# Tracing side-chain changes at a minibinder interface

The target is the helix-hairpin-helix DNA-binding motif class 1 domain-containing protein from Moraxella lincolnii.

Target sequence: MVVIIATINAMLTYTPLMLTSLLKSDCMQYDEQHRPMVNINRADEATLTTLEGIGSSKAQAIILYREMFGGFANVDELAKVKGIGQKTVDNNRDRLSVID

Starting binder sequence: SPKLSRKEAEKLARELAQLVYDYHVDNGAKIKNLSDKDRKELKRIFRKFLRKNGYPVDDDKAEKILQAIIEARKSGKPNFSPVVAVLQA

A model of the two together, with the target as the first chain:
Amino acid sequence: MVVIIATINAMLTYTPLMLTSLLKSDCMQYDEQHRPMVNINRADEATLTTLEGIGSSKAQAIILYREMFGGFANVDELAKVKGIGQKTVDNNRDRLSVID
Amino acid sequence: SPKLSRKEAEKLARELAQLVYDYHVDNGAKIKNLSDKDRKELKRIFRKFLRKNGYPVDDDKAEKILQAIIEARKSGKPNFSPVVAVLQA
């Protein structure tokens, strides 16, 4: 029991870890590709709602912000959108851009 | 006021525009025509904010600030220079 259970646990543990390592390696043979970048100055509402913590109301607020101020100068300005805090910006940072 | 530098006025103008933006978001983004109630509330918000920042204004100047922000929003490239001018007047 102990040896079989330890082997099964090791395989379950190492399998997820090994997949994580492959995603981080230069080979990238099995890459769970990061979701596409979202340009907050150009993206439509549907695309903006793919961001974590961003629903329809916040997506509309983002669009209003860029209309009122001419756009975002940098990704950190997203926190100036009402209802969006710095934690939401940081949680999405790897997907955010202000230029193509 | 002659004591308000251009840099301070530019910062305040951007912050006042942020207050208008926040107000529109809070009211369901119904921004096409501000009601008399909305205009009165925004002027109250402006006067409170500016008093706390050391630049109190009367109701007439608050109205001029609000109108300048509304007009800046109508362009595709918002220009807040008229808001700065009202603040420095």

Every structure and outcome described here is a computational prediction, untested in the laboratory.

## Design 1: D22→V and I31→F

Binder D22, in helix 1, rests against target K82, while I31, in a binder loop, grazes target L64. With both replaced, predicted affinity is about the same, so the starting binder remains the running best.

V22 only brushes K82, and F31 finds no lasting partner. Neither original contact appears essential.

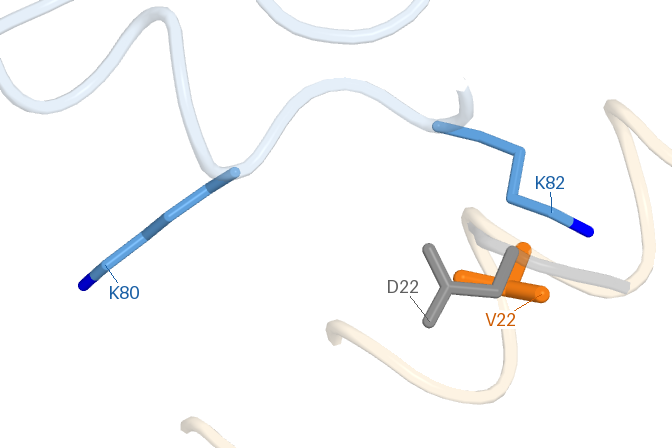
D22→V near target K80 and K82, with the old side chain gray, the new one orange and target residues blue. Each close-up shows one of several predicted models, with close polar atoms joined by dashes; the text goes by what most predictions agree on, which may be fewer bonds.

## Design 2: Y21→Q, P78→M and F80→W

In helix 1, binder Y21 hydrogen-bonds to the backbone of target A61 and nestles among L64, Y65, M68, F69 and V81. Binder loop residues P78 and F80 both touch target F69, with P78 also reaching M68 and G70. The modelled interaction gets much weaker.

No reliable binding arrangement emerges. Removing an aromatic ring from such hydrophobic surroundings is a plausible cause, although the loop substitutions may contribute.

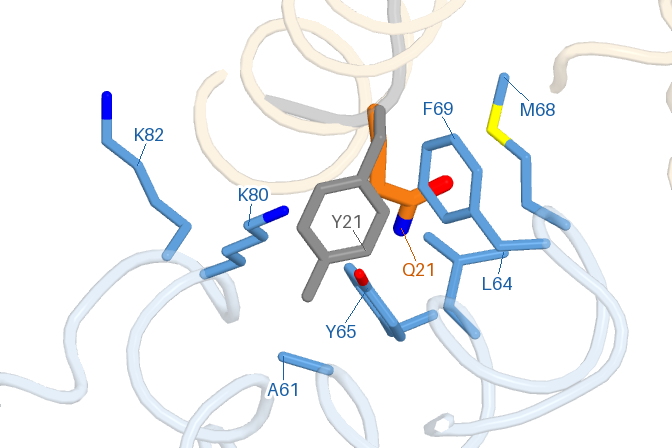
Y21→Q, overlaid on the earlier design's pose, among target A61, L64, Y65, M68 and F69.

## Design 3: D22→S, H24→E and P78→G

On binder helix 1, D22 meets target K82 and H24 skims target L64. Binder P78 lies against target M68, F69 and G70. The result is a large predicted loss.

The binder's placement becomes uncertain, so contacts cannot explain the result. A new negative charge near nonpolar L64 is one possible cause.

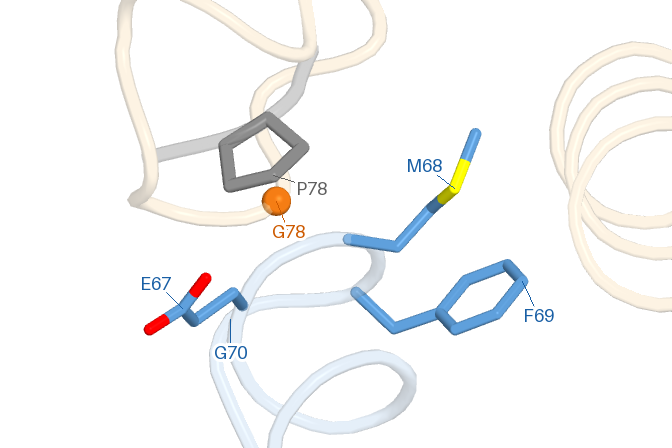
P78→G beside target E67, M68, F69 and G70.

## Design 4: A17→Q, Y21→H and P78→L

Binder A17, in helix 1, touches target F69, Y21 occupies the target's hydrophobic patch, and P78 spans target M68 to G70. Predicted affinity decreases sharply.

Q17 adds a hydrogen bond to the M68 backbone, and H21 keeps the one to target A61. However, H21 loses F69 and L78 retains only G70. Backbone hydrogen bonds seem to be poor compensation for lost nonpolar contact here.

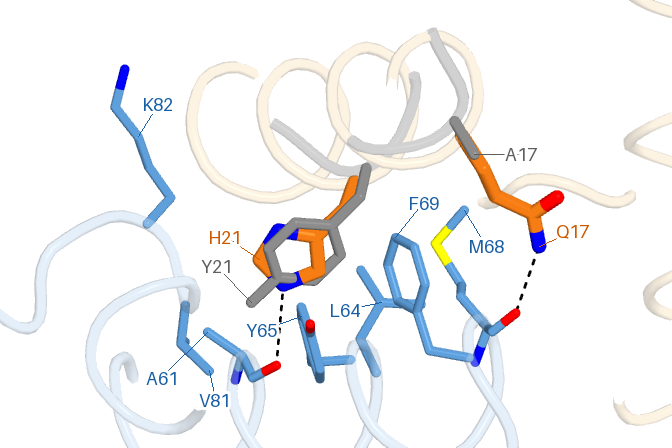
Y21→H and A17→Q with target residues including A61, Y65, M68 and F69.

## Design 5: Q18→D and V25→I

Both positions lie in binder helix 1, where Q18 hydrogen-bonds to the backbone of target K80 and V25 touches target A61 and K82. This design is expected to be a much weaker binder.

It has no dependable pose to inspect. Aspartate may be too short and too charged for its surroundings, or isoleucine may crowd a snug site.

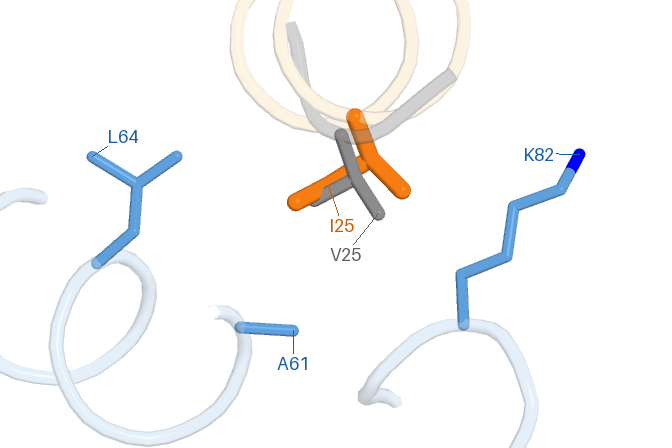
V25→I near target A61, L64 and K82.

## Design 6: R14→E, V20→T and P78→I

In binder helix 1, R14 hydrogen-bonds to target Y65 and leans on F69, close to the like-charged K80. Binder V20 touches target M68, and P78 covers target M68 to G70. Together, the substitutions are predicted to diminish binding.

E14 has no stable target contact, T20 still meets M68, and I78 keeps only F69. Any relief of charge repulsion is apparently outweighed, perhaps by reduced packing.

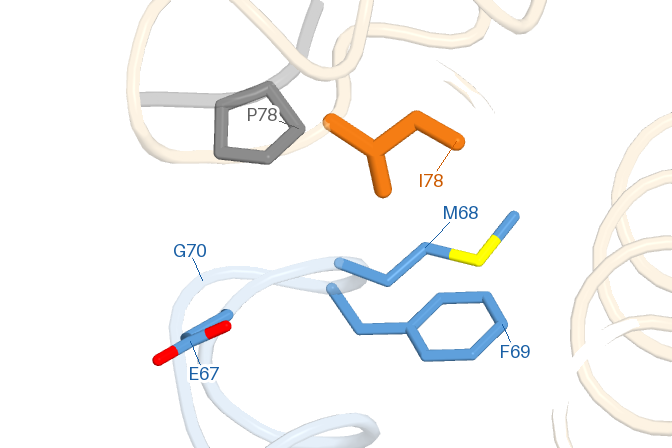
P78→I alongside target E67, M68, F69 and G70.

## Design 7: Q18→L and R73→K

Binder Q18 bonds to the target's K80 backbone, while R73, in binder helix 3, lies against target M68. Replacing them brings a predicted loss.

L18 trades the hydrogen bond for contact with target F69, and K73 still touches M68. Leucine may bury too little surface to repay that trade, though lysine could also carry a cost.

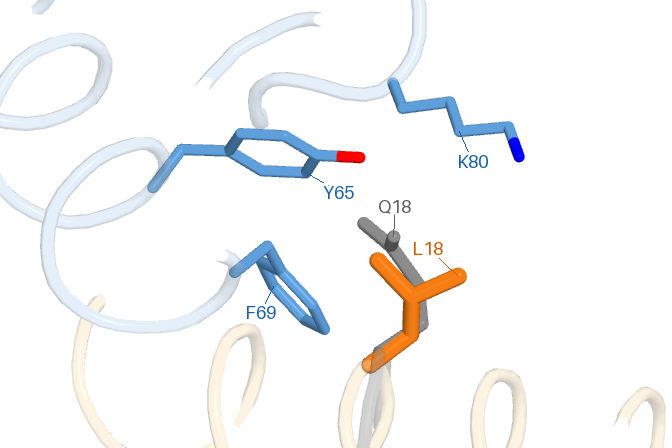
Q18→L facing target Y65, F69 and K80.

## Design 8: K52→E and A89→Q

Neither K52, in binder helix 2, nor A89, at the binder's C-terminus, has a persistent target contact. The modelled interaction is essentially unchanged, and the substitutions are not kept.

The new residues also stay off the interface, which probably explains why even a charge reversal matters so little.

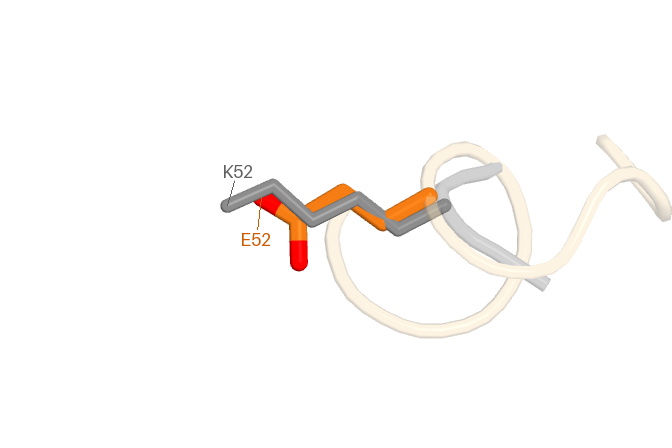
K52→E, with no target residue close enough to draw.

## Design 9: Y21→E, I69→K and R73→N

Binder Y21 sits in the hydrophobic patch. From binder helix 3, R73 contacts target M68 and I69 just reaches it. Predicted affinity decreases steeply.

The complex cannot be modelled with confidence. Burying a carboxylate among nonpolar side chains is generally expensive, making E21 a likely contributor, but the helix 3 changes cannot be separated from it.

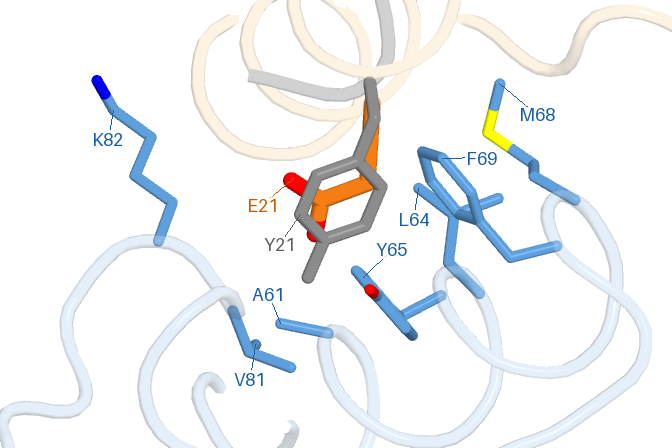
Y21→E amid target A61, L64, Y65, M68, F69 and V81.

## Design 10: Q18→N, D22→N and R73→A

Binder Q18, D22 and R73 engage the target's K80 backbone, K82 and M68, respectively. With these substitutions, the modelled interaction gets weaker.

N18 merely grazes target F69, N22 scarcely reaches K82, and A73 loses touch with the target. Binder Y21 also loses target V81. The shorter side chains at 18 and 73 may simply fail to span the gap.

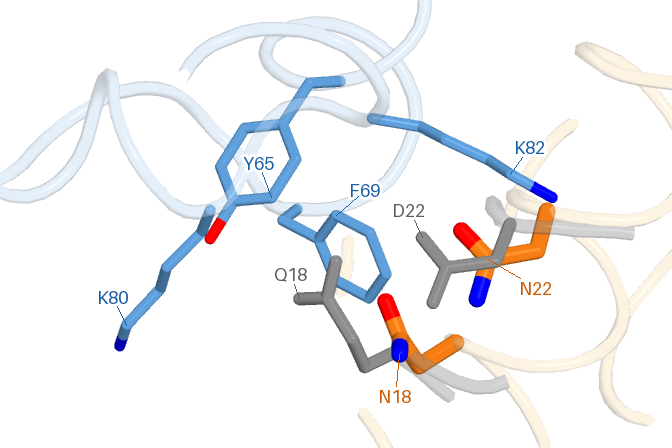
Q18→N and D22→N near target Y65, F69, K80 and K82.

## Design 11: Y21→M and V25→R

Binder Y21 fills the hydrophobic patch, and one helical turn away V25 meets target A61 and K82. A large predicted loss follows.

No trustworthy pose is found. Methionine is hydrophobic but may be a poor stand-in for a flat ring, while arginine could bring unwelcome bulk and positive charge toward K82.

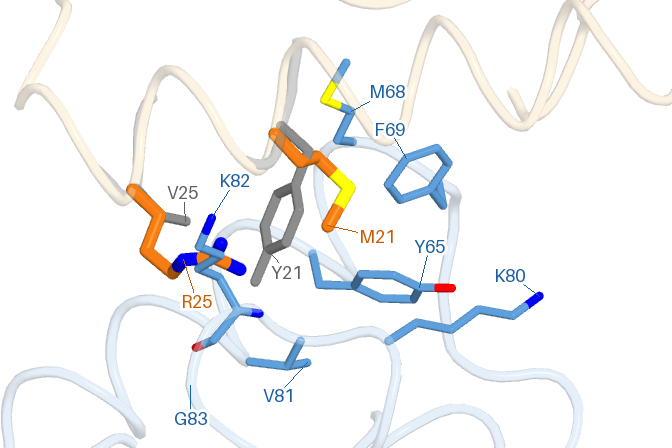
Y21→M and V25→R, superimposed on the earlier design's pose, near target Y65, M68, F69, V81 and K82.

## Design 12: R14→M, A17→S and I69→N

Binder R14 bonds to target Y65 and, like binder A17, touches target F69. Binder I69 lightly contacts target M68. The design is expected to be a weaker binder than the running best, still the starting sequence.

S17 keeps F69, but M14 and N69 hold no regular contacts. Binder H24 picks up M68, while binder P78 loses target M68 and G70. The cost may be spread across several small packing changes.

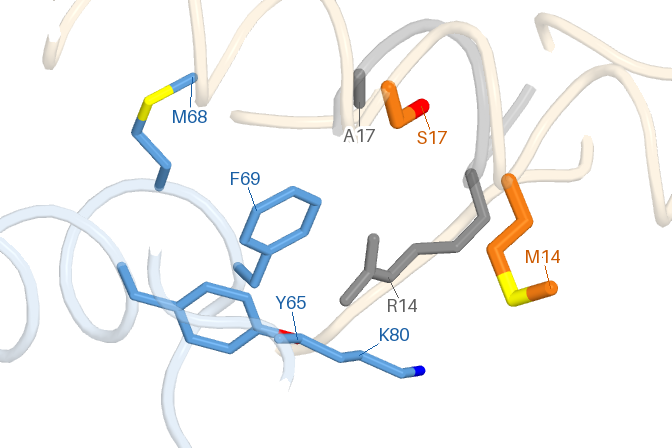
R14→M and A17→S beside target Y65, M68, F69 and K80.

## Design 13: Y21→F and N79→D

Binder Y21 combines hydrophobic packing with its hydrogen bond to target A61, whereas binder loop residue N79 has no consistent target partner. Predicted affinity increases, and both substitutions enter the running best.

F21 gives up the hydrogen bond but lies against target A61, L64, Y65, M68, F69 and V81. Binder D26 now also presses against target K82, its salt-bridge partner, and D79 stays off the interface. The patch plausibly prefers a ring with no hydroxyl to desolvate, although an indirect effect of D79 remains possible.

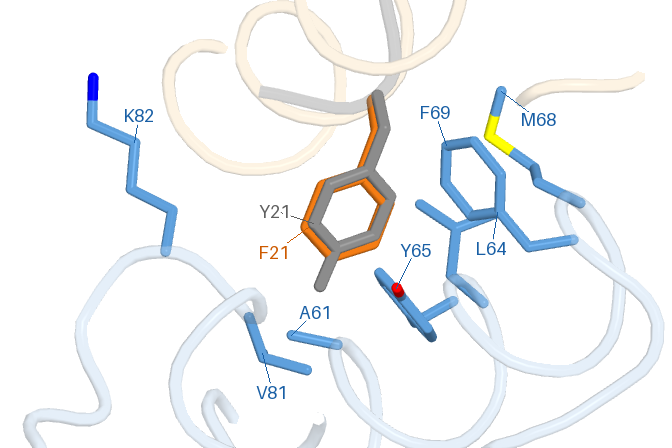
Y21→F among target A61, L64, Y65, M68, F69 and V81.

## Design 14: Q18→F, A72→S and P78→G

Binder Q18 bonds to the target's K80 backbone, and P78 rests on target M68, F69 and G70. A72, in binder helix 3, has no sustained target contact. The combination is predicted to boost binding and becomes the running best.

F18 lies against target Y65, F69 and K80. S72 remains off the interface, G78 only skims the proline's former partners, and binder R14 loses its hydrogen bond to Y65. The new aromatic packing may outweigh those losses, though no substitution is tested alone.

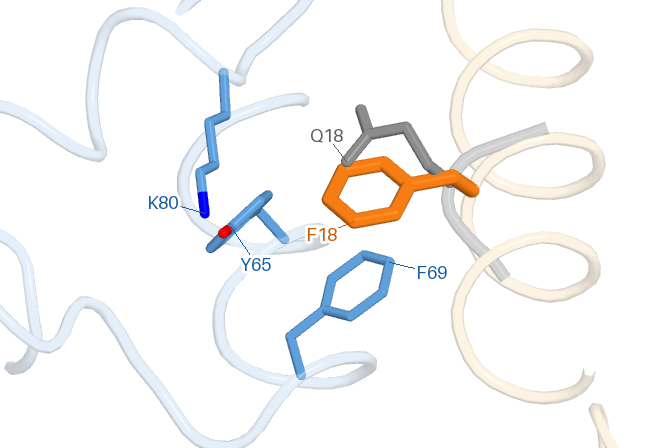
Q18→F next to target Y65, F69 and K80.

## Design 15: F18→L and R73→K

In the running best, binder F18 contacts target Y65, F69 and K80. Binder R73 touches target M68 and now also E67, with which it forms a salt bridge. The modelled interaction gets weaker when both are replaced.

L18 keeps only F69, whereas K73 preserves the salt bridge and the M68 contact. This suggests that leucine covers the site less well than phenylalanine, but as in design 7, lysine may share responsibility.

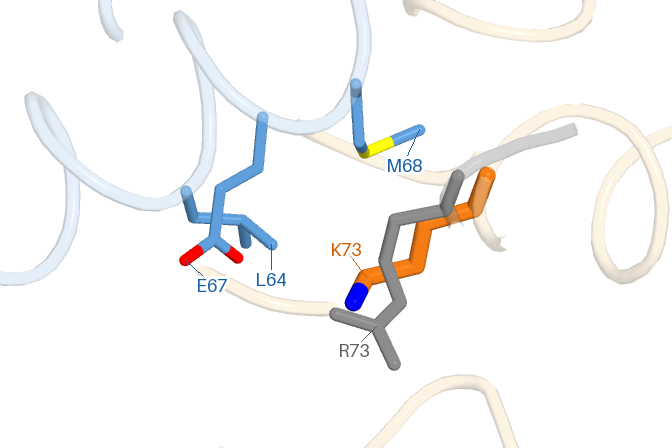
R73→K near target L64, E67 and M68.

## Design 16: D22→N and R73→E

Binder D22 lies against target K82, while binder R73 pairs with target E67 and touches M68. Predicted affinity decreases, so the running best stands.

E73 retains M68 but places a negative charge near E67. N22 hardly meets K82, and binder F21 and V25 lose target A61 and K82, respectively. Turning a salt bridge into a repulsion probably accounts for part of the loss.

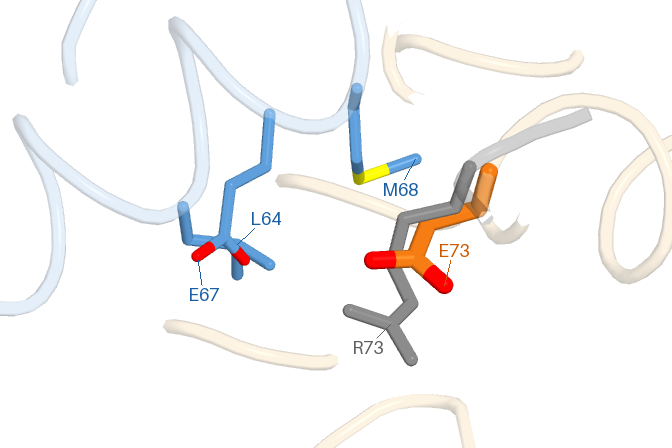
R73→E beside target L64, E67 and M68.

## The resulting binder and what the target wants

The best overall is design 14, which carries Q18→F, Y21→F, A72→S, P78→G and N79→D. Its interface is modelled confidently, and it is expected to be a much stronger binder than the starting sequence.

Final binder sequence: SPKLSRKEAEKLARELAFLVFDYHVDNGAKIKNLSDKDRKELKRIFRKFLRKNGYPVDDDKAEKILQAIIESRKSGKGDFSPVVAVLQA

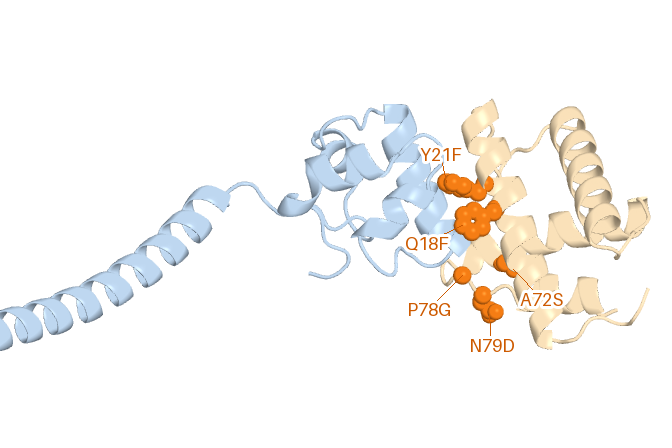
The whole final complex, with the target pale blue, the binder pale orange and side chains that differ from the start as orange spheres.

The predictions favor aromatic, nonpolar coverage of the target's patch around L64, Y65, M68, F69 and V81. Binder helix 1 supplies most of it, with phenylalanine at 21 in the middle and phenylalanine at 18 extending toward target K80. The binder's small A17, V20 and V25 surround these rings, while its H24, I31 and F80 add further packing.

At the edges, the favored design has complementary charges: binder D26 against target K82, and binder R73 against target E67. Binder positions 22, 31, 52 and 89 tolerate at least some change. Glycine at 78 appears in both a large predicted loss and a predicted gain, so its own effect is unresolved.

Because the substitutions come in groups, the cautions are inferences. The predictions argue against replacing the ring at binder position 21 with a smaller polar, charged or flexible side chain, placing leucine or short polar residues at 18, enlarging 25, or putting a negative charge opposite target E67.